# A nanobody against a bacterial nuclear transport factor 2 family protein

The target is a bacterial protein of the nuclear transport factor 2 family, and the binder is a nanobody, or single antibody variable domain. All structures and outcomes described here are computed, and none has been tested by experiment.

Target sequence: MNHFIQLLEEELLSADVRQSREKMDQFLSADFFEFGSSGKTYDKKSVLENLRQLELKNSQIADFTIVVEEESLVICSYRLLLNSFPHSFRSSVWCNNNDEWQMRFHQASKID

Starting nanobody sequence: EVQLVESGGGLVQAGGSLRLSCVASGITNSIKYYAWYRQPPGNERDWVATIYSGNTNYADSVKGRFTVSRDNAKNTLYLQMNSLEPEDTATYYCWDVFRNIWGQGTLVTVSS

Structure prediction before any mutation:
Amino acid sequence: MNHFIQLLEEELLSADVRQSREKMDQFLSADFFEFGSSGKTYDKKSVLENLRQLELKNSQIADFTIVVEEESLVICSYRLLLNSFPHSFRSSVWCNNNDEWQMRFHQASKID
Amino acid sequence: EVQLVESGGGLVQAGGSLRLSCVASGITNSIKYYAWYRQPPGNERDWVATIYSGNTNYADSVKGRFTVSRDNAKNTLYLQMNSLEPEDTATYYCWDVFRNIWGQGTLVTVSS
Repeated sequence: MNHFIQLLEEELLSADVRQSREKMDQFLSADFFEFGSSGKTYDKKSVLENLRQLELKNSQIADFTIVVEEESLVICSYRLLLNSFPHSFRSSVWCNNNDEWQMRFHQASKID
Repeated sequence: EVQLVESGGGLVQAGGSLRLSCVASGITNSIKYYAWYRQPPGNERDWVATIYSGNTNYADSVKGRFTVSRDNAKNTLYLQMNSLEPEDTATYYCWDVFRNIWGQGTLVTVSS
């Protein structure tokens, strides 16, 4: 069985989650922040306001790695494949806040 | 502290039906994201079904035979299993996804 953070990352990539304000709100911490693959930055507010632009078609996670794991903190990395082609390197910081795991930080770096 | 307790497992003939329950206690916030997993004897846990804010997804092996539902007033998750086959024999677990909490499991044995 895959690590529970990998299960969360897979759910977060689904169209079902990414197109739902309610679901995205539950996945992201209040202070969530990310660097997108284009070099632009986004916070939780901007992510929730622009859900229709977040669709990722035929996404797959490859080479999922737990970089750090502590009681209330997990840092992970992986390669994102879109339509079976390498798209970006990804890293995420997940924190347990009030007994729930939420994504605190995400960074994407485009693969040449 | 959230605790999950499964029940409703047992011995059933092939072609029969069972309904599993997962009762959540100690909830301070609503739980919106649950999954059912199963562990066949001698095997790893496999995903069965997910329910998130009324949306359901199923593993291909159980589609059309299993139905997940939730009674929010009772904080209870259900798995209705119909047309059971011997390969459905497993310990069934419920999972509170955001809290990463598993129940103790309930054994289902399907005989020919």

Residues are numbered sequentially along each chain, without an antibody numbering scheme. The site on the target is mostly helical, with nonpolar Phe4, Leu7, Leu8, Val17 and Phe27 alongside polar Glu11, Asp16, Lys23 and Gln26. Strand residues Glu100 and Trp101 and loop residues Met1 and Asp99 complete it.

Of the nanobody's recognition loops, CDR3 makes most of the starting contacts. Tyr33 in CDR1 and Tyr52 in CDR2 add to them, while the framework lies against target Met1.

## I31L

In the models, I31L appears to be neutral for binding. This CDR1 position has no steady contact with the target as either isoleucine or leucine, which plausibly explains the tolerance. A few contacts change elsewhere, but the starting nanobody remains the best design so far.

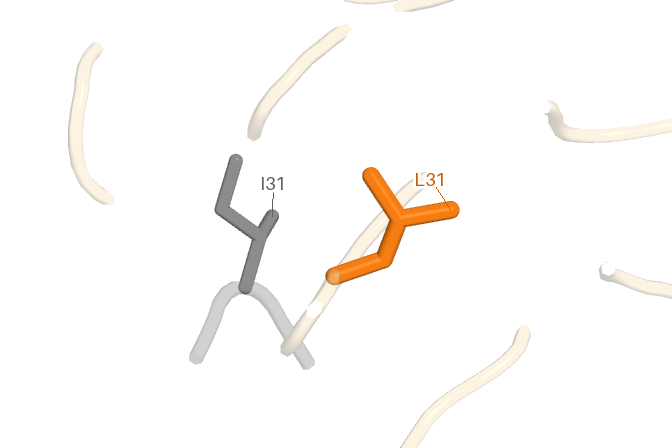
The I31L position has no target residue near enough to draw; close-ups show the old side chain in gray, the new in orange and target residues in blue. Here and below, any dashes link polar atoms that lie close in one sampled model; the text counts only contacts that most of the models share.

## R99P

Introduced into this binder, R99P is a large setback for predicted binding. Arg99 in CDR3 rests against target Glu100 and forms a salt bridge with it, whereas the proline candidate cannot be placed reliably on the target. Proline removes the charge and restricts the backbone beside binder Phe98, and either effect could be responsible. Arginine stays.

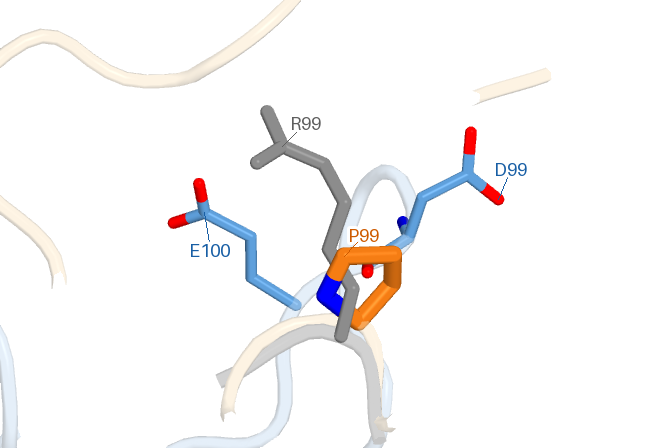
R99P is superimposed on the earlier pose beside target Asp99 and Glu100.

## K32Y, N55F and W95Y

Modelled engagement of the target falls sharply with K32Y, N55F and W95Y. Beforehand, binder Lys32 grazes target Gln26, Asn55 in CDR2 grazes target Asp16 and Lys23, and Trp95 in CDR3 lies against target Phe4 and Leu7. The candidate has no dependable bound structure and is dropped. A phenyl ring may suit those charged neighbours poorly, or tyrosine may cover less nonpolar surface than tryptophan, but the effects cannot be separated.

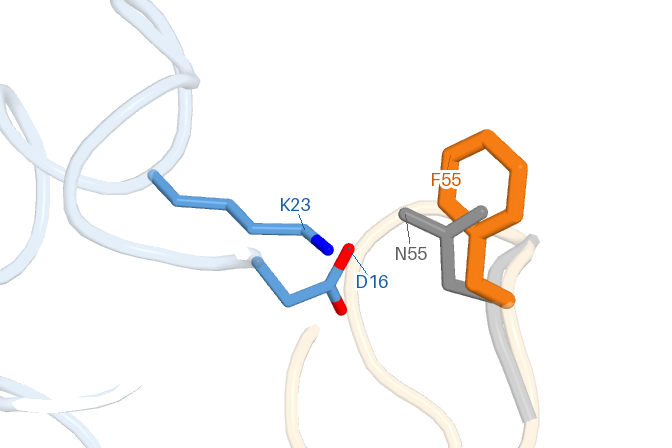
N55F is overlaid on the earlier pose near target Asp16 and Lys23.

## Y33S, N55H and F98Y

By prediction, Y33S, N55H and F98Y together appear to compromise binding. Binder Ser33 keeps a hydrogen bond to target Glu11 but loses the ring's packing against Glu11 and Phe27, and His55 only brushes target Asp16. Binder Tyr98 forms a hydrogen bond to the backbone of target Gln26, while the backbone pairing that Phe98 makes with target Trp101 disappears.

The nanobody shifts, gaining hydrogen bonds from CDR1 and losing contacts with target Met1 and Lys23. The new bonds seem not to repay the losses, and the candidate is set aside.

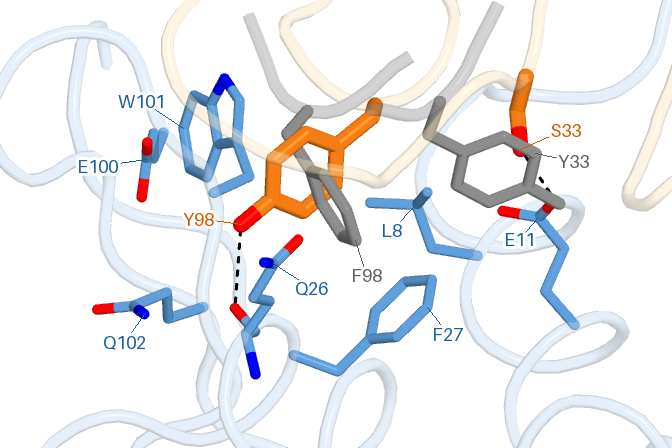
F98Y and Y33S are shown with target Leu8, Glu11, Gln26, Phe27 and Trp101.

## Y52A, W95F and V97L

The combination of Y52A, W95F and V97L is a setback for predicted binding. Binder Ala52 gives up the tyrosine's packing against target Lys23 and Phe27. In CDR3, Phe95 keeps target Phe4 but loses Leu7, and Leu97 meets target Leu7 in place of Leu8. Reduced aromatic coverage is a reasonable explanation, although no substitution is isolated. None is kept.

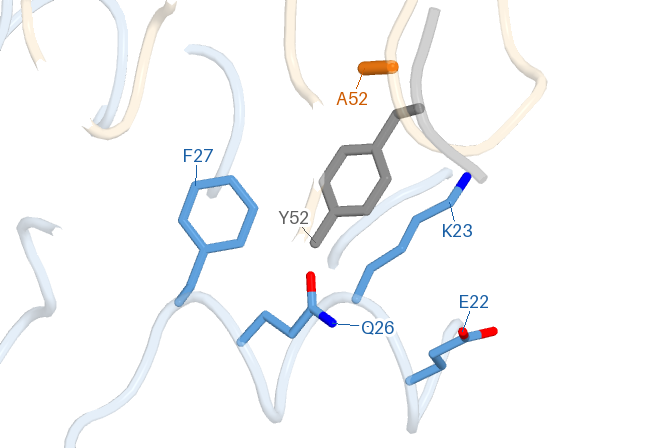
Y52A is shown beside target Glu22, Lys23, Gln26 and Phe27.

## N55L, V97G and F98I

Computed engagement wanes greatly with N55L, V97G and F98I. In the best design so far, Val97 and Phe98 both lie against target Leu8, and Phe98 also reaches target Gln26, Phe27 and Glu100. The candidate yields no trustworthy pose and is rejected. Removing the valine side chain and replacing the ring may undo this cluster, while binder Leu55 brings a nonpolar group near target Asp16 and Lys23.

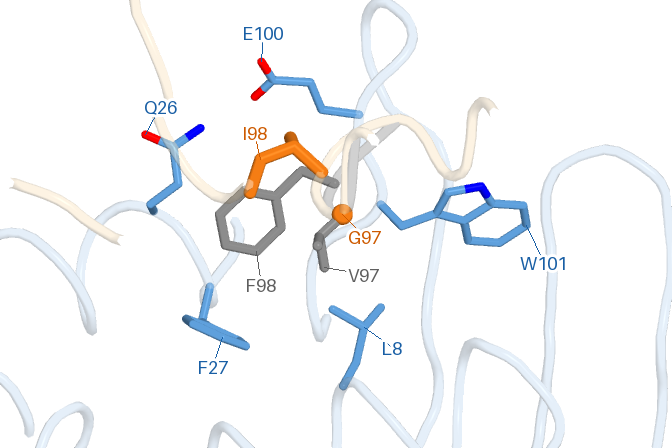
F98I and V97G are laid onto the earlier pose with target Leu8, Gln26, Phe27, Glu100 and Trp101.

## N29D, Y33S and F98M

In the calculations, N29D, Y33S and F98M appear to compromise binding severely. Binder Asn29 has no steady contact to lose, but Tyr33 and Phe98 both press against target Phe27. Losing both rings may leave that surface poorly covered, though the new pose is too uncertain to confirm it. The starting design is retained.

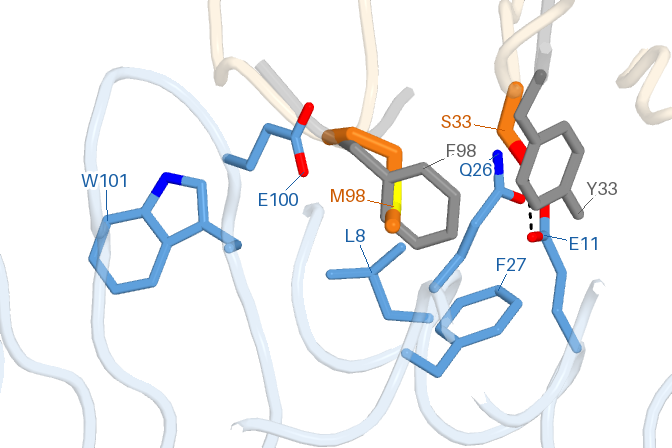
F98M and Y33S are shown with target Leu8, Glu11, Phe27 and Trp101.

## F98L

On its own, F98L is a neutral change for predicted binding. Binder Leu98 no longer reaches target Leu8, but it preserves the packing against Gln26, Phe27 and Glu100 and the backbone hydrogen bond with Trp101. An aromatic ring therefore seems dispensable if a nonpolar replacement fits and the backbone stays paired. With no clear gain, Phe98 is retained.

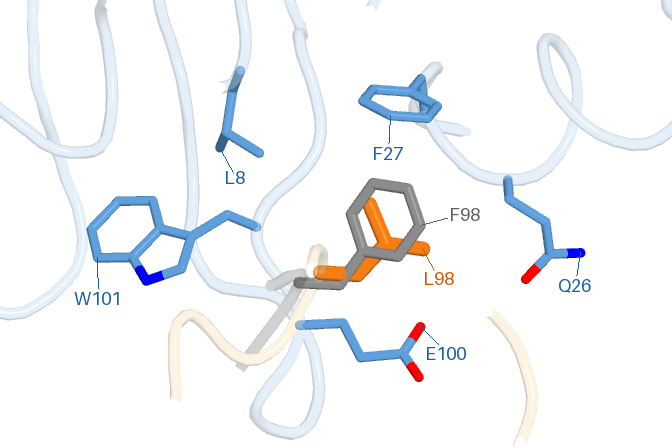
F98L is shown among target Leu8, Gln26, Phe27, Glu100 and Trp101.

## Y33W, N55R and F98L

Modelled engagement weakens with Y33W, N55R and F98L. Binder Trp33 lies against target Val17, Lys23 and Phe27 but abandons Glu11. Binder Arg55 finds no steady partner, and Leu98 keeps its backbone bond while losing target Leu8 and Gln26. Since F98L alone is neutral, the cost probably comes from the other substitutions or from the combination, which is discarded.

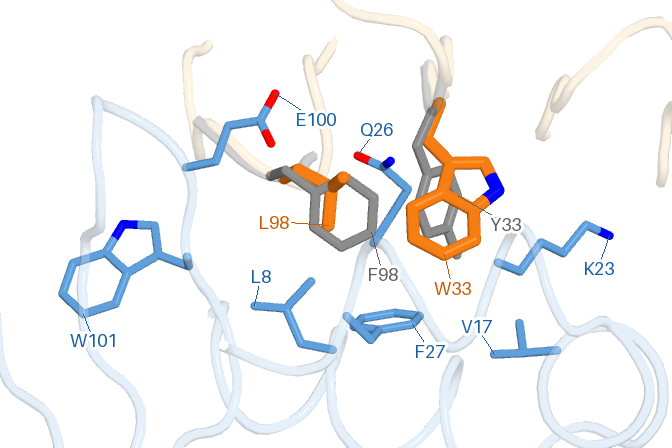
F98L and Y33W are shown with target Val17, Lys23, Phe27, Glu100 and Trp101.

## K32R and S53T

According to the models, K32R with S53T appears to be neutral. Binder Arg32 trades a glancing contact with target Gln26 for a salt bridge to Glu100, while Thr53 loses the serine's faint contact with target Glu22 and Lys23. The bridge may add little because charged groups must shed water to pair. Neither substitution is carried forward.

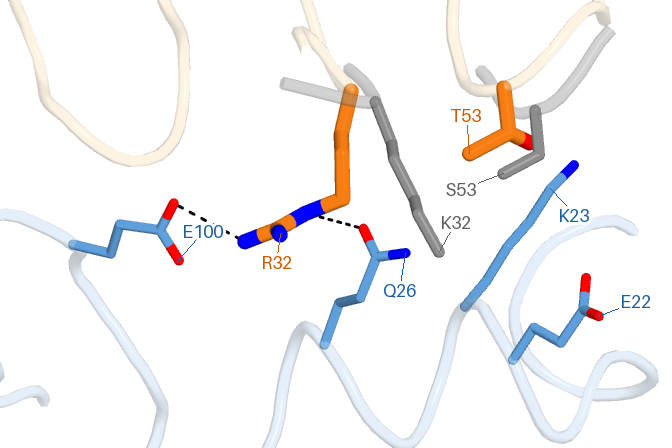
K32R and S53T are shown with target Glu22, Lys23, Gln26 and Glu100.

## S30R and R99K

Introduced together, S30R and R99K are a neutral change for computed binding. Binder Arg30 only skims the target. Lys99 lacks the arginine's salt bridge, yet still rests against target Glu100 and adds a hydrogen bond to the backbone of Asp99. The salt bridge thus seems replaceable, which suggests that proline's harm goes beyond losing it. The best design so far is unchanged.

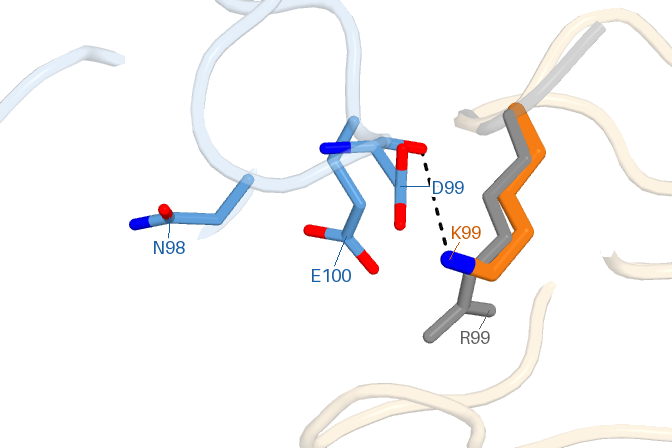
R99K is shown beside target Asn98, Asp99 and Glu100.

## F98H and R99K

Predicted engagement drops steeply with F98H and R99K. The original pair spans target residues from Leu8 and Phe27 to Glu100, whereas the candidate finds no convincing placement and is dropped. Because R99K is tolerated alongside S30R, suspicion falls on histidine, whose polar ring may be a poor match for that nonpolar surface.

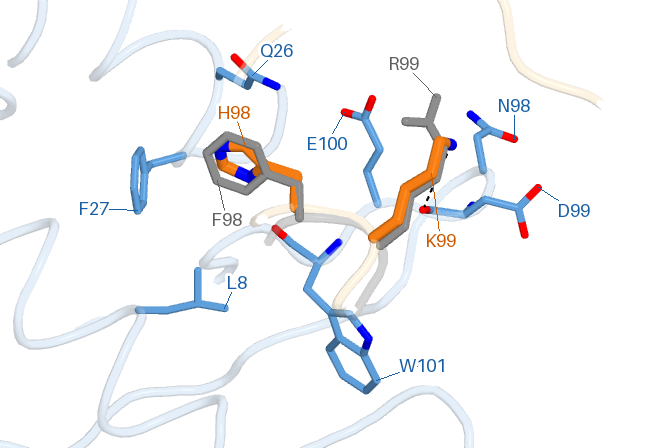
F98H and R99K are shown with target Leu8, Phe27, Asp99, Glu100 and Trp101.

## Y33L and V97L

By computation, Y33L with V97L appears to compromise binding badly. The substitutions alter binder Tyr33, which meets target Glu11 and Phe27, and binder Val97, which meets target Leu8. No reliable pose emerges, so contacts cannot show which leucine is at fault. Leu97 has now appeared in two poorer candidates, though never alone, and the pair is rejected.

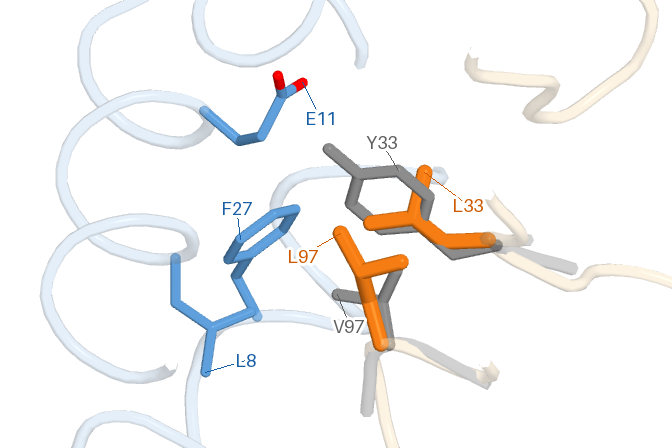
Y33L and V97L are superimposed on the earlier pose with target Leu8, Glu11 and Phe27.

## S53G

Introduced into this binder, S53G is an improvement for predicted binding. Ser53 in CDR2 only grazes target Glu22 and Lys23, and glycine still grazes Lys23. The gains lie elsewhere, as binder Ile31, Tyr33 and Tyr52 pick up packing against target Lys23, Leu8 and Glu11, respectively. Glycine's small size and backbone freedom may let the loops settle in a way that serine and threonine do not. This candidate becomes the best design so far.

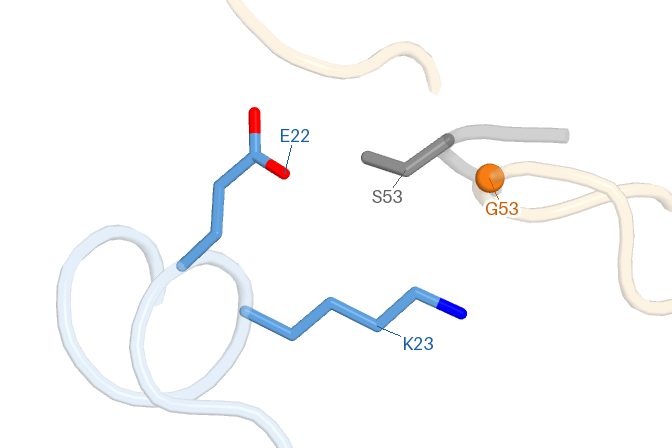
S53G is shown beside target Glu22 and Lys23.

## Y33L and N55S

Modelled engagement intensifies when Y33L and N55S are added. Binder Leu33 stays against target Glu11, although the hydrogen bond to it and the contact with Leu8 are lost. Where binder Asn55 simply rests against target Asp16, Ser55 forms hydrogen bonds to both Asp16 and Lys23.

A small hydroxyl between these charges is a plausible source of the gain, but neither substitution is tested alone. The result also shows that Leu33 is acceptable in this setting. Both are carried forward.

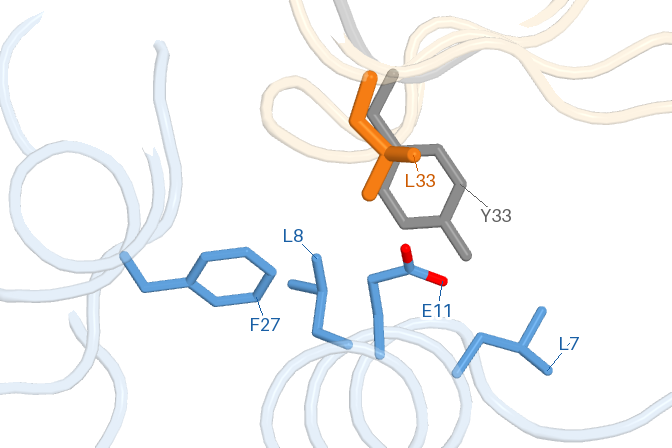
Y33L is shown with target Leu7, Leu8, Glu11 and Phe27.

## S55L and N100A

The pair S55L and N100A is a major setback for computed binding. Leucine cannot reproduce the hydroxyl's bonding to target Asp16 and Lys23, and alanine shortens binder Asn100, which lies against target Phe4. Either loss could matter, and the candidate's placement is too uncertain to decide between them. Both substitutions are discarded.

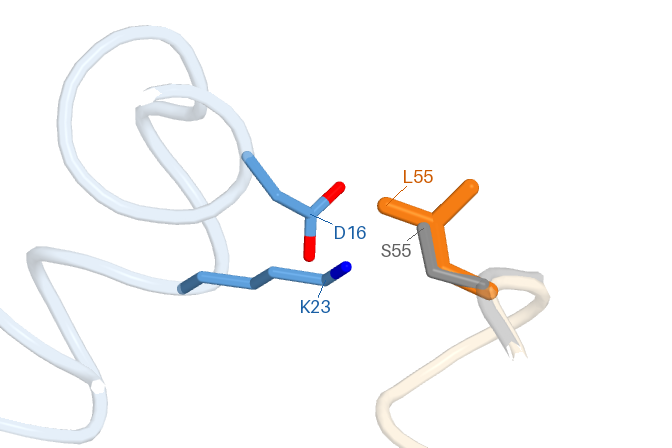
S55L is overlaid on the earlier pose near target Asp16 and Lys23.

## I31L, G54D and V97I

Predicted engagement strengthens with I31L, G54D and V97I. Binder positions 31 and 54 have no steady target contact before or after. Ile97 meets target Leu8 just as valine does, and binder Phe98 loses its contact with target Glu100. Isoleucine may fill the space better while keeping valine's branching next to the backbone, but the contacts do not explain the gain. All three substitutions are kept.

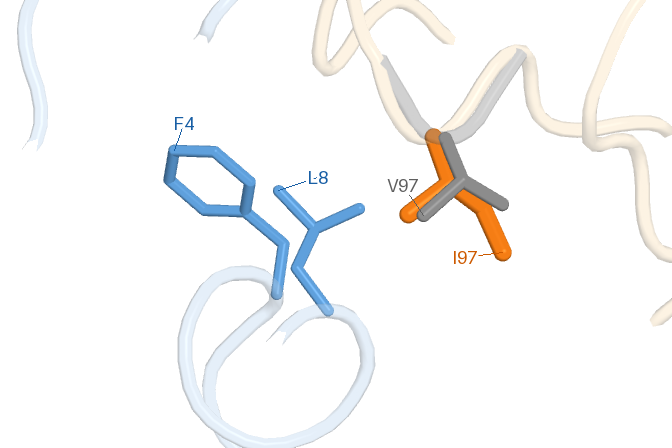
V97I is shown beside target Phe4 and Leu8.

## The resulting design

The best design overall carries I31L, Y33L, S53G, G54D, N55S and V97I. It is predicted to bind far better than the starting nanobody, and its interface is modelled with confidence.

Final nanobody sequence: EVQLVESGGGLVQAGGSLRLSCVASGITNSLKLYAWYRQPPGNERDWVATIYGDSTNYADSVKGRFTVSRDNAKNTLYLQMNSLEPEDTATYYCWDIFRNIWGQGTLVTVSS

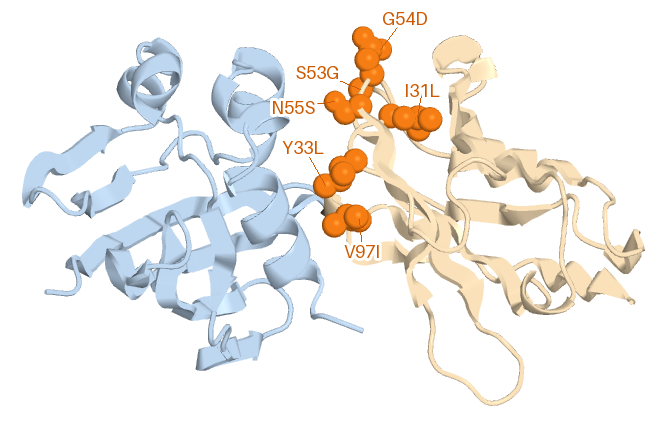
The whole final complex shows the target in pale blue, the binder in pale orange and side chains that differ from the start as orange spheres.

## What this target wants from a binder

The predictions favor a nonpolar CDR3 core, with Trp95 against target Met1, Phe4 and Leu7, and isoleucine or valine at position 97 against target Leu8. Binder Phe98 covers target Leu8, Gln26 and Phe27 and pairs its backbone with Trp101, and leucine is a tolerated alternative. A long basic side chain at binder position 99 suits target Glu100. Binder Asn100 lies against target Phe4, and framework Tyr37, Arg45 and Trp102 surround target Met1.

In the other loops, the favored arrangement keeps Tyr52 spread across target Glu11, Val17, Lys23 and Phe27, with glycine beside it at position 53. Serine at binder position 55 bonds to target Asp16 and Lys23, leucine or tyrosine at 33 rests against target Glu11, and Lys32 pairs with target Glu100.

The clearest substitution to avoid is proline at binder position 99. On evidence from combinations only, the predictions also disfavor bulky residues at 55, serine or tryptophan at 33, alanine at 52, smaller rings at 95, glycine or leucine at 97, and histidine, tyrosine, isoleucine or methionine at 98.